# Shaping a minibinder for ribosomal protein bS6

The target is bS6, a protein of the small ribosomal subunit, from Ehrlichia ruminantium. The binder is a helical design of 87 residues.

Target sequence: MPLYEFTFIAQQGLTQYELEGLVKGLSSLLTKNGAELLKYEYWGLLDFAYAIDKMNKGHYCMMYIRSSSTSMDEFKRKVRLNEDVLRFLCLKRDKLPEGDSLMVQASQA

Starting binder: MASKEEAIELLEKYIKILREEYAPKDPTVNVLISALEDILERLKNGEITSEEFFKELREIAEEALNFWPEDIKRVIRKMLREFDALQ

Predicted starting complex, target first:
């Protein structure tokens, strides 16, 4: 079953509790469609290269997902409707990267 | 049809551009670089054909065009045009 690296940006106004709720909701949506969340990384509240209206930051989050392409397409469709998710990047991967990303190294204490 | 070596050299060119000019300003560009390096390595190792490489490259690029700002989108579009010219 294919692997996906799913990176998304959530709107800056979410508290950590609300962000955790968003991530749990997305994980539930994946499981409901027969997909599996393999890994989650929080990358921090980071600046955009450009501002969108009055927003110049967002919560950058990454998920490794095992899913059929059909289930992944449905997941992406539903994520596009979520008002807390500003944009996402969904890349099919052959294998998971080893270890934590450079983003995790910089953001975690 | 482009040779495997021409495709490798062209992708290495764009990975270098992304790593040197864009990743320092926006570290999330390293996500794109990592995905491109994966297909490059698989092409070099014979794990995928050139046809599979071009298909996967296009899929990566199309997702990237919906994520990053216009300056990075222009680089991605130029990359795609140059790969199309190889085919």
């Amino acid at each position: 079953m294919p692997l996906y690296e799913f990176t998304f940006i959530a709107q800056q106004g979410l508290t950590q509790y609300e962000l955790e709720g968003l991530v749990k909701g997305l994980s539930s949506l994946l499981t409901k469609n027969g997909a599996e969340l393999l890994k989650y990384e929080y990358w921090g509240l980071l600046d955009f290269a450009y501002a969108i209206d009055k927003m110049n930051k967002g919560h950058y989050c990454m998920m490794y997902i095992r899913s059929s392409s059909t289930s992944m397409d449905e997941f992406k469709r539903k994520v596009r409707l979520n008002e807390d998710v500003l944009r996402f990047l969904c890349l099919k991967r052959d294998k998971l990267p080893e270890g934590d990303s450079l983003m995790v190294q910089a953001s975690q204490a | 049809m482009a040779s495997k070596e021409e495709a490798i050299e062209l992708l290495e060119k764009y990975i270098k551009i992304l790593r040197e000019e864009y990743a320092p300003k926006d570290p999330t560009v390293n996500v794109l670089i990592s995905a491109l390096e994966d297909i490059l390595e698989r092409l070099k190792n014979g794990e995928i054909t050139s046809e599979e490489f071009f298909k996967e490259l296009r899929e990566i690029a199309e997702e990237a065009l919906n994520f990053w700002p216009e300056d990075i989108k222009r680089v991605i579009r130029k990359m795609l045009r140059e790969f199309d010219a190889l085919q």

The binder lays its second and third helices across the target's beta sheet. On helix 2, P27 touches target M103, T28 and V31 lean on target W43, and S34 hydrogen-bonds to target R93. Binder D38, R42 and E47 lie near target D94. On helix 3, E63 forms a salt bridge with target K76, while F67 rests on target T7, I9, R87, F88 and L89. In the following loop, W68 meets target L89 and P69 meets target A49 and Y50.

Every structure here is computed, as is every verdict on whether binding rises, falls or holds; nothing is measured. Each candidate is built on the baseline, the best design so far, and compared with it.

## 1. Positions 31 and 63

With V to A at position 31 and E to L at position 63, predicted affinity drops far below the baseline. The model finds no convincing placement for the binder. Alanine offers target W43 less surface, and leucine cannot pair with target K76, so either loss could be responsible.

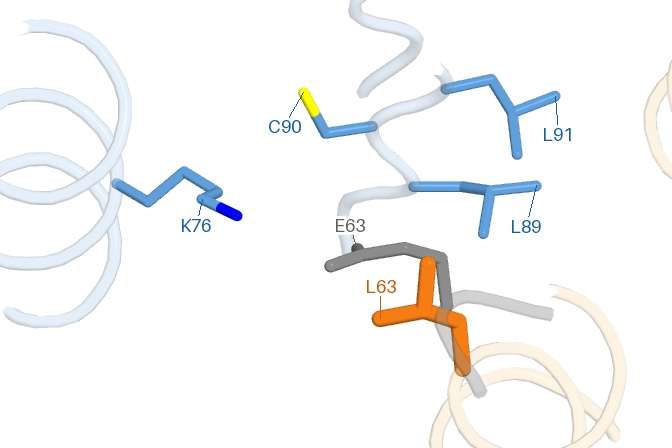
Binder E63L beside target K76, L89, C90 and L91, with the old side chain gray, the new one orange and the target's residues blue. These views use one predicted model apiece and draw its polar contacts as dashes; some don't hold up in repeat predictions, and the text doesn't count them.

## 2. Positions 34 and 42

For S to G at position 34 and R to Q at position 42, the computation gives tighter binding. G34 keeps a hydrogen bond to target R93 through its backbone, and Q42 hydrogen-bonds to target D94, which arginine only leaned on. Binder A35 now packs against target L91, D38 bonds to the backbone of target D94, and E47 no longer sits near that like-charged residue. Smaller side chains may let helix 2 settle more snugly. Both mutations enter the baseline.

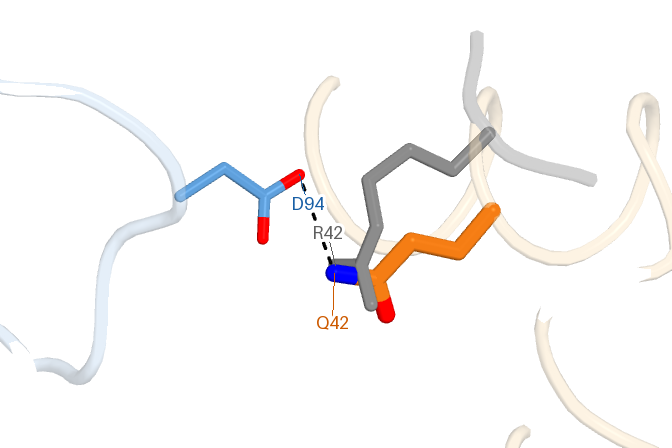
Binder R42Q beside target D94.

## 3. Positions 8, 27 and 31

Combining I to A at position 8, P to L at position 27 and V to Q at position 31 gives predicted binding that surpasses the baseline. Position 8 has no lasting target contact either way, and L27 covers target M103 as proline did. Q31 gives up valine's contact with target L89 but keeps W43 and adds a hydrogen bond to target E5. Glutamine plausibly suits this spot where aromatic and acidic groups meet, though its share of the gain is unknown. All three mutations carry forward.

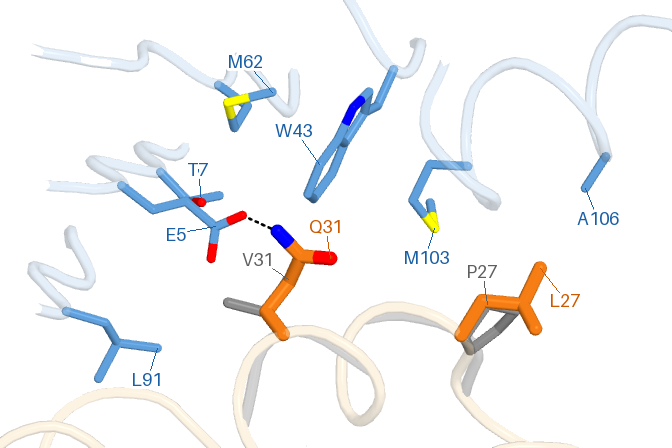
Binder V31Q and P27L among target E5, T7, W43, M62, L91, M103 and A106.

## 4. Positions 35 and 56

For A to G at position 35 and E to R at position 56, modelled binding is lower. R56, whose predecessor only grazed target K92, gains a salt bridge with target D94. But G35 loses alanine's packing on target L91, and binder K73 approaches the like-charged target R87. A second glycine right after G34 may also loosen the helix. The baseline stays.

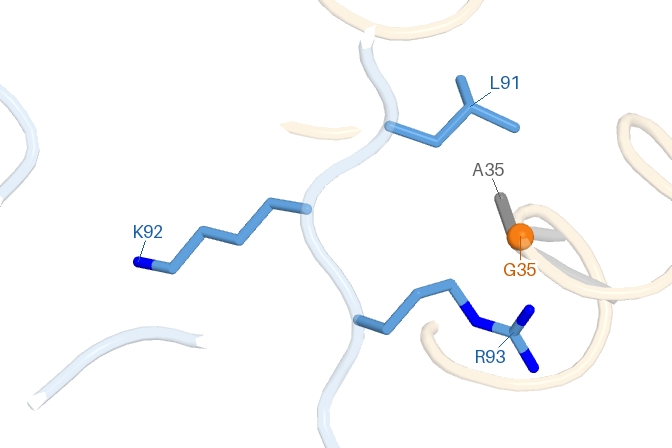
Binder A35G near target L91, K92 and R93.

## 5. Positions 66 and 68

Changing N to D at position 66 and W to Y at position 68 does essentially nothing to predicted binding. Residue 66 remains peripheral, brushing target R87 and now R80. Tyrosine lies on target L89 as tryptophan did, suggesting that either ring serves. Neither mutation is kept.

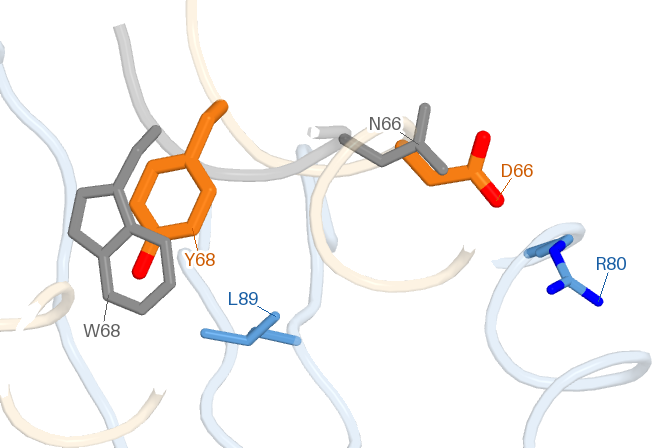
Binder W68Y and N66D with target R80 and L89.

## 6. Positions 31 and 38

Q to L at position 31 with D to Y at position 38 is expected to leave the binder far less able to bind. The pose changes: L31 leaves target E5 and W43 for the patch around target I9, F88 and L89, which binder F67 occupies in the baseline. Y38 has no stable contact, whereas aspartate held target R93 by a salt bridge and D94 by a backbone hydrogen bond. Those polar links probably help keep helix 2 in place.

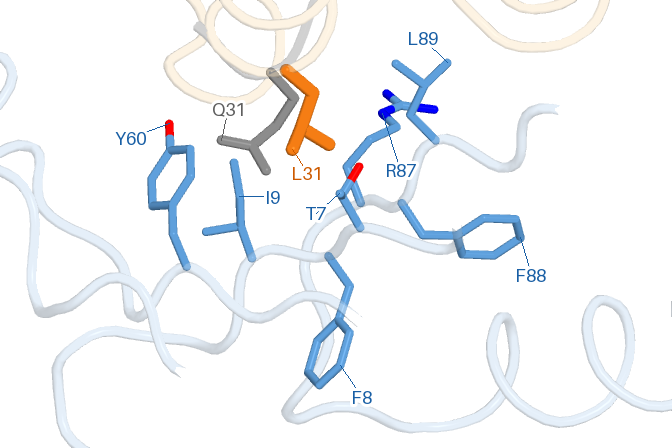
Binder Q31L in superimposed models, with target T7, F8, I9, Y60, R87, F88 and L89.

## 7. Positions 31, 35 and 67

With Q to L at position 31, A to V at position 35 and F to K at position 67, predicted affinity is greatly diminished. The binder shifts again, putting L31 on the same hydrophobic patch and V35 on target L89 instead of L91. K67 retains the backbone hydrogen bond to target R87 and touches F88, but loses I9 and L89 and brings its positive charge near target R80.

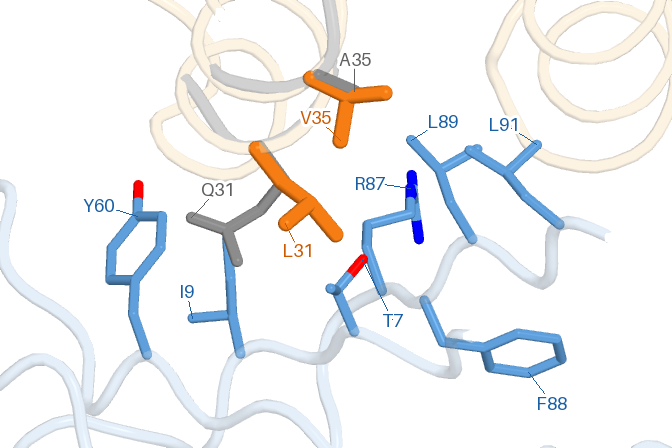
Binder Q31L and A35V in superimposed models, with target T7, I9, Y60, R87, F88, L89 and L91.

## 8. Positions 31 and 67

Q to R at position 31 and F to W at position 67 together give weaker computed binding. R31 forms a salt bridge with target E5 and hydrogen bonds to target Y64 and S101, while W67 spreads onto target T7 and Y60. However, residue 67 loses its backbone hydrogen bond to target R87, and binder T28 leaves target W43 and Y60. The larger side chains may gain their contacts by propping up their neighbors.

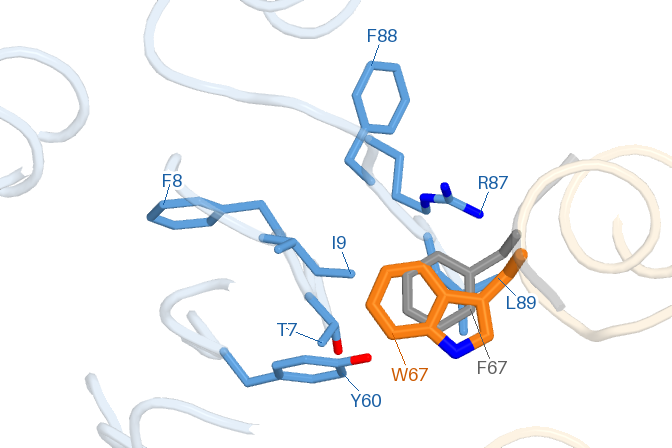
Binder F67W against target T7, F8, I9, Y60, R87, F88 and L89.

## 9. Positions 27, 32 and 67

With L to F at position 27, L to G at position 32 and F to E at position 67, modelled binding trails the baseline by a wide margin. F27 extends from target M103 to W43 and Y60, which binder T28 relinquishes. Position 32 stays marginal to the interface, though glycine may weaken its helix. E67 pairs with target R80 but loses I9 and R87, and that salt bridge seems a poor trade for the ring.

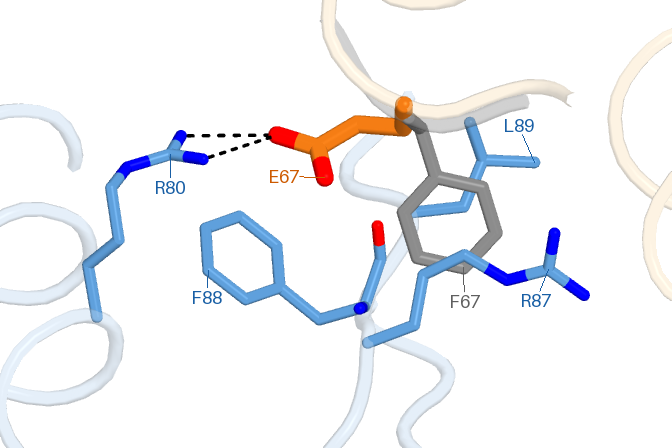
Binder F67E in superimposed models, with target R80, R87, F88 and L89.

## 10. Positions 30, 38 and 68

For N to F at position 30, D to Y at position 38 and W to Y at position 68, predicted binding is lower. F30 turns a glancing contact with target L102 into packing, and Y68 stays on target L89. Y38 lies along target K92, R93 and D94 without aspartate's salt bridge or hydrogen bond, and binder Q42 also lets go of D94. Since Y68 was tolerated in candidate 5, these polar losses are a likelier cause.

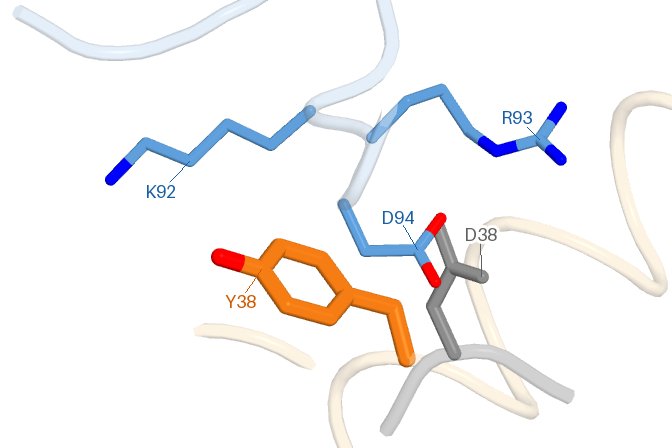
Binder D38Y alongside target K92, R93 and D94.

## 11. Positions 32, 67 and 69

L to V at position 32, F to W at position 67 and P to V at position 69 sharply reduce predicted binding. V32 picks up target L89, and V69 keeps proline's contact with target Y50. As in candidate 8, W67 covers more surface but lacks the backbone bond to target R87. Binder T28 loses target W43 and binder W68 loses target L89, again suggesting that tryptophan is too bulky at 67.

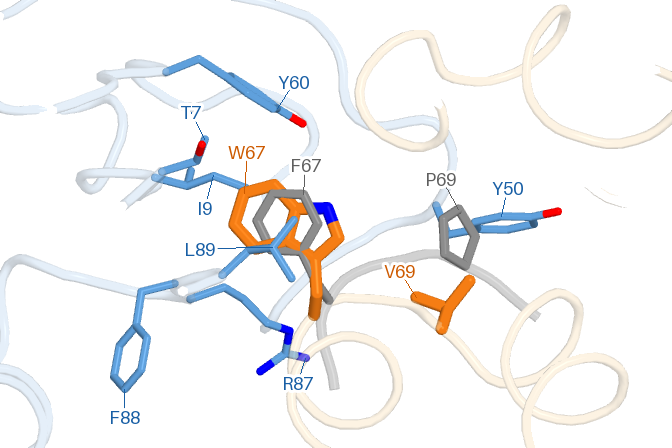
Binder F67W and P69V with target T7, I9, Y50, Y60, R87, F88 and L89.

## 12. Positions 31 and 67

Q to L at position 31 plus F to A at position 67 is expected to leave the binder less able to bind. A67 keeps only the backbone bond to target R87. In a changed pose, L31 abandons target E5 and W43 for the patch the ring has vacated, apparently without making up for it.

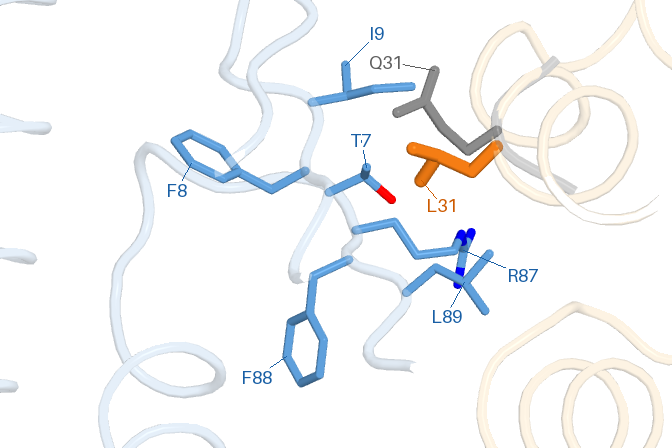
Binder Q31L in superimposed models, with target T7, F8, I9, R87, F88 and L89.

## 13. Positions 42, 64 and 67

With Q to R at position 42, A to K at position 64 and F to A at position 67, predicted affinity falls steeply. No reliable pose emerges, so the new contacts are unknown. The mutations remove the ring at 67, replace the glutamine that bonded to target D94, and put a long, charged side chain where alanine skimmed the hydrophobic target L89.

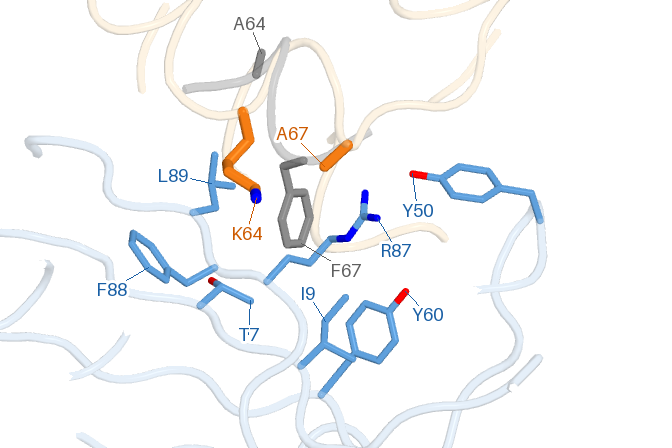
Binder F67A and A64K in superimposed models, with target T7, I9, Y50, Y60, R87, F88 and L89.

## 14. Positions 27, 38 and 69

For L to A at position 27, D to S at position 38 and P to T at position 69, computed binding is much weaker. A27 still reaches target M103, but T69 only skims target Y50, where proline packed. S38 hydrogen-bonds to target D94 yet cannot form the salt bridge with R93, and binder Q42 loses its own bond to D94. Several separate losses probably add up.

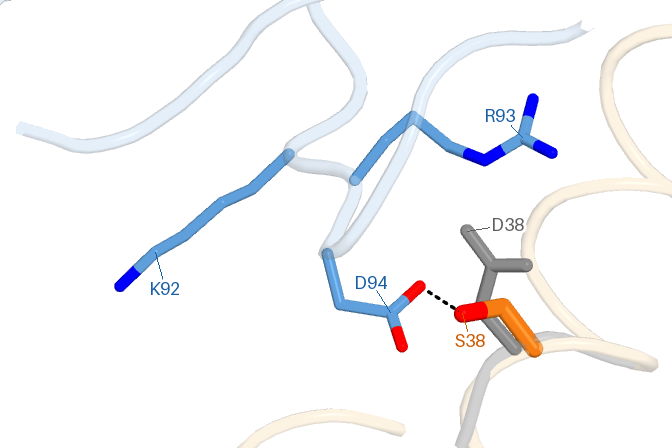
Binder D38S near target K92, R93 and D94.

## 15. Positions 30, 38 and 67

With N to V at position 30, D to R at position 38 and F to V at position 67, predicted binding lags far behind the baseline, and the binder's placement is uncertain. Position 30 had little contact to lose. Arginine at 38 could repel target R93, which aspartate attracted, and valine is likely too short to span target I9, F88 and L89.

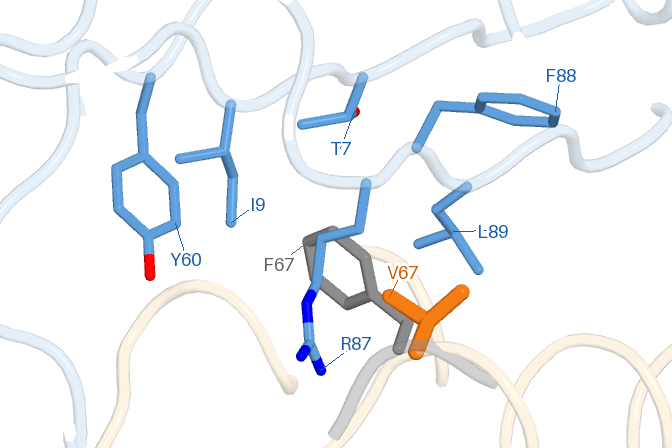
Binder F67V in superimposed models, with target T7, I9, Y60, R87, F88 and L89.

## 16. Positions 34 and 67

For G to E at position 34 and F to L at position 67, modelled binding is much lower, with no trustworthy pose. Glutamate may crowd the spot where glycine passed target R93. Leucine stays hydrophobic but lacks phenylalanine's flat face. The two effects cannot be separated.

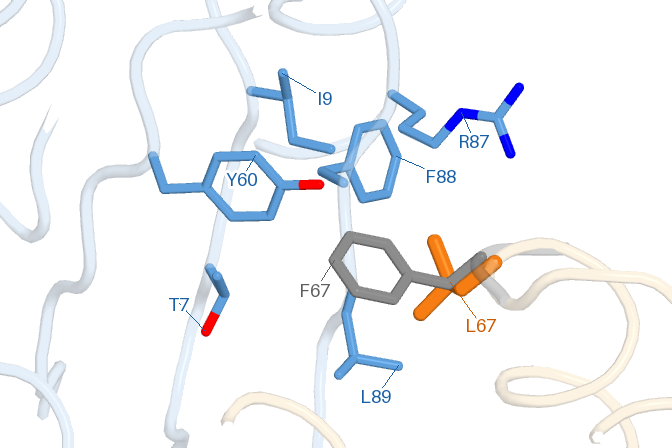
Binder F67L in superimposed models, with target T7, I9, Y60, R87, F88 and L89.

## 17. Positions 27, 35 and 38

L to Y at position 27, A to D at position 35 and D to N at position 38 greatly reduce predicted binding, and the model settles on no clear arrangement. In the baseline pose, tyrosine would add bulk beside target M103, aspartate would press a charge against target L91, and asparagine would lack the charge that pairs with target R93.

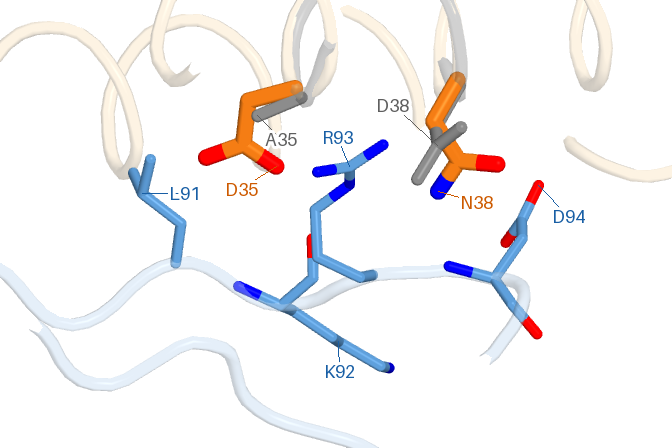
Binder D38N and A35D in superimposed models, with target L91, K92, R93 and D94.

## What this target wants

The best design is candidate 3, which carries I8A, P27L, V31Q, S34G and R42Q. Its modelled interface is confident, and its predicted binding is far better than that of the starting design.

Final binder: MASKEEAAELLEKYIKILREEYAPKDLTVNQLIGALEDILEQLKNGEITSEEFFKELREIAEEALNFWPEDIKRVIRKMLREFDALQ

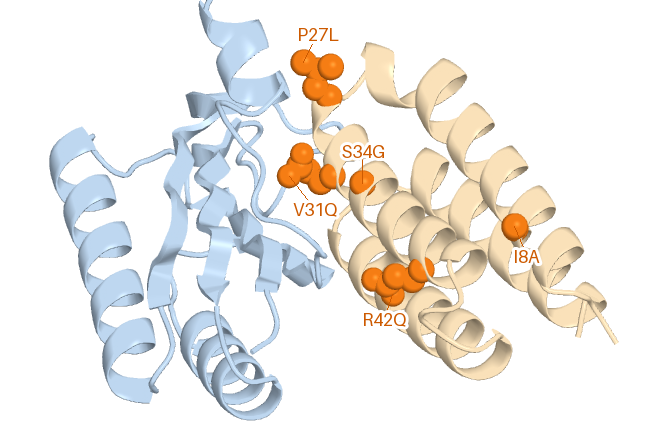
The final complex, with the target pale blue, the binder pale orange and side chains that differ from the start as orange spheres.

Every candidate combines mutations, so preferences at single positions are inferences. On helix 3, the predictions favor phenylalanine at 67, covering target I9, F88 and L89 while its backbone bonds to R87. Every candidate with a larger, smaller or charged residue there fares worse. They also favor keeping E63 opposite target K76 and, in the loop, an aromatic ring at 68 on target L89 and proline at 69 on target Y50.

On helix 2, they favor L27 on target M103, T28 on target W43 and Y60, and glutamine at 31, which both packs on W43 and bonds to target E5. Small residues suit 34 and 35, with alanine at 35 reaching target L91. Binder D38 and Q42 supply the polar grip on target R93 and D94.

The predictions argue against leucine at 31, which accompanies a shifted pose each time, against giving up the negative charge at 38, and against bulk that wins new contacts at the cost of established hydrogen bonds and packing.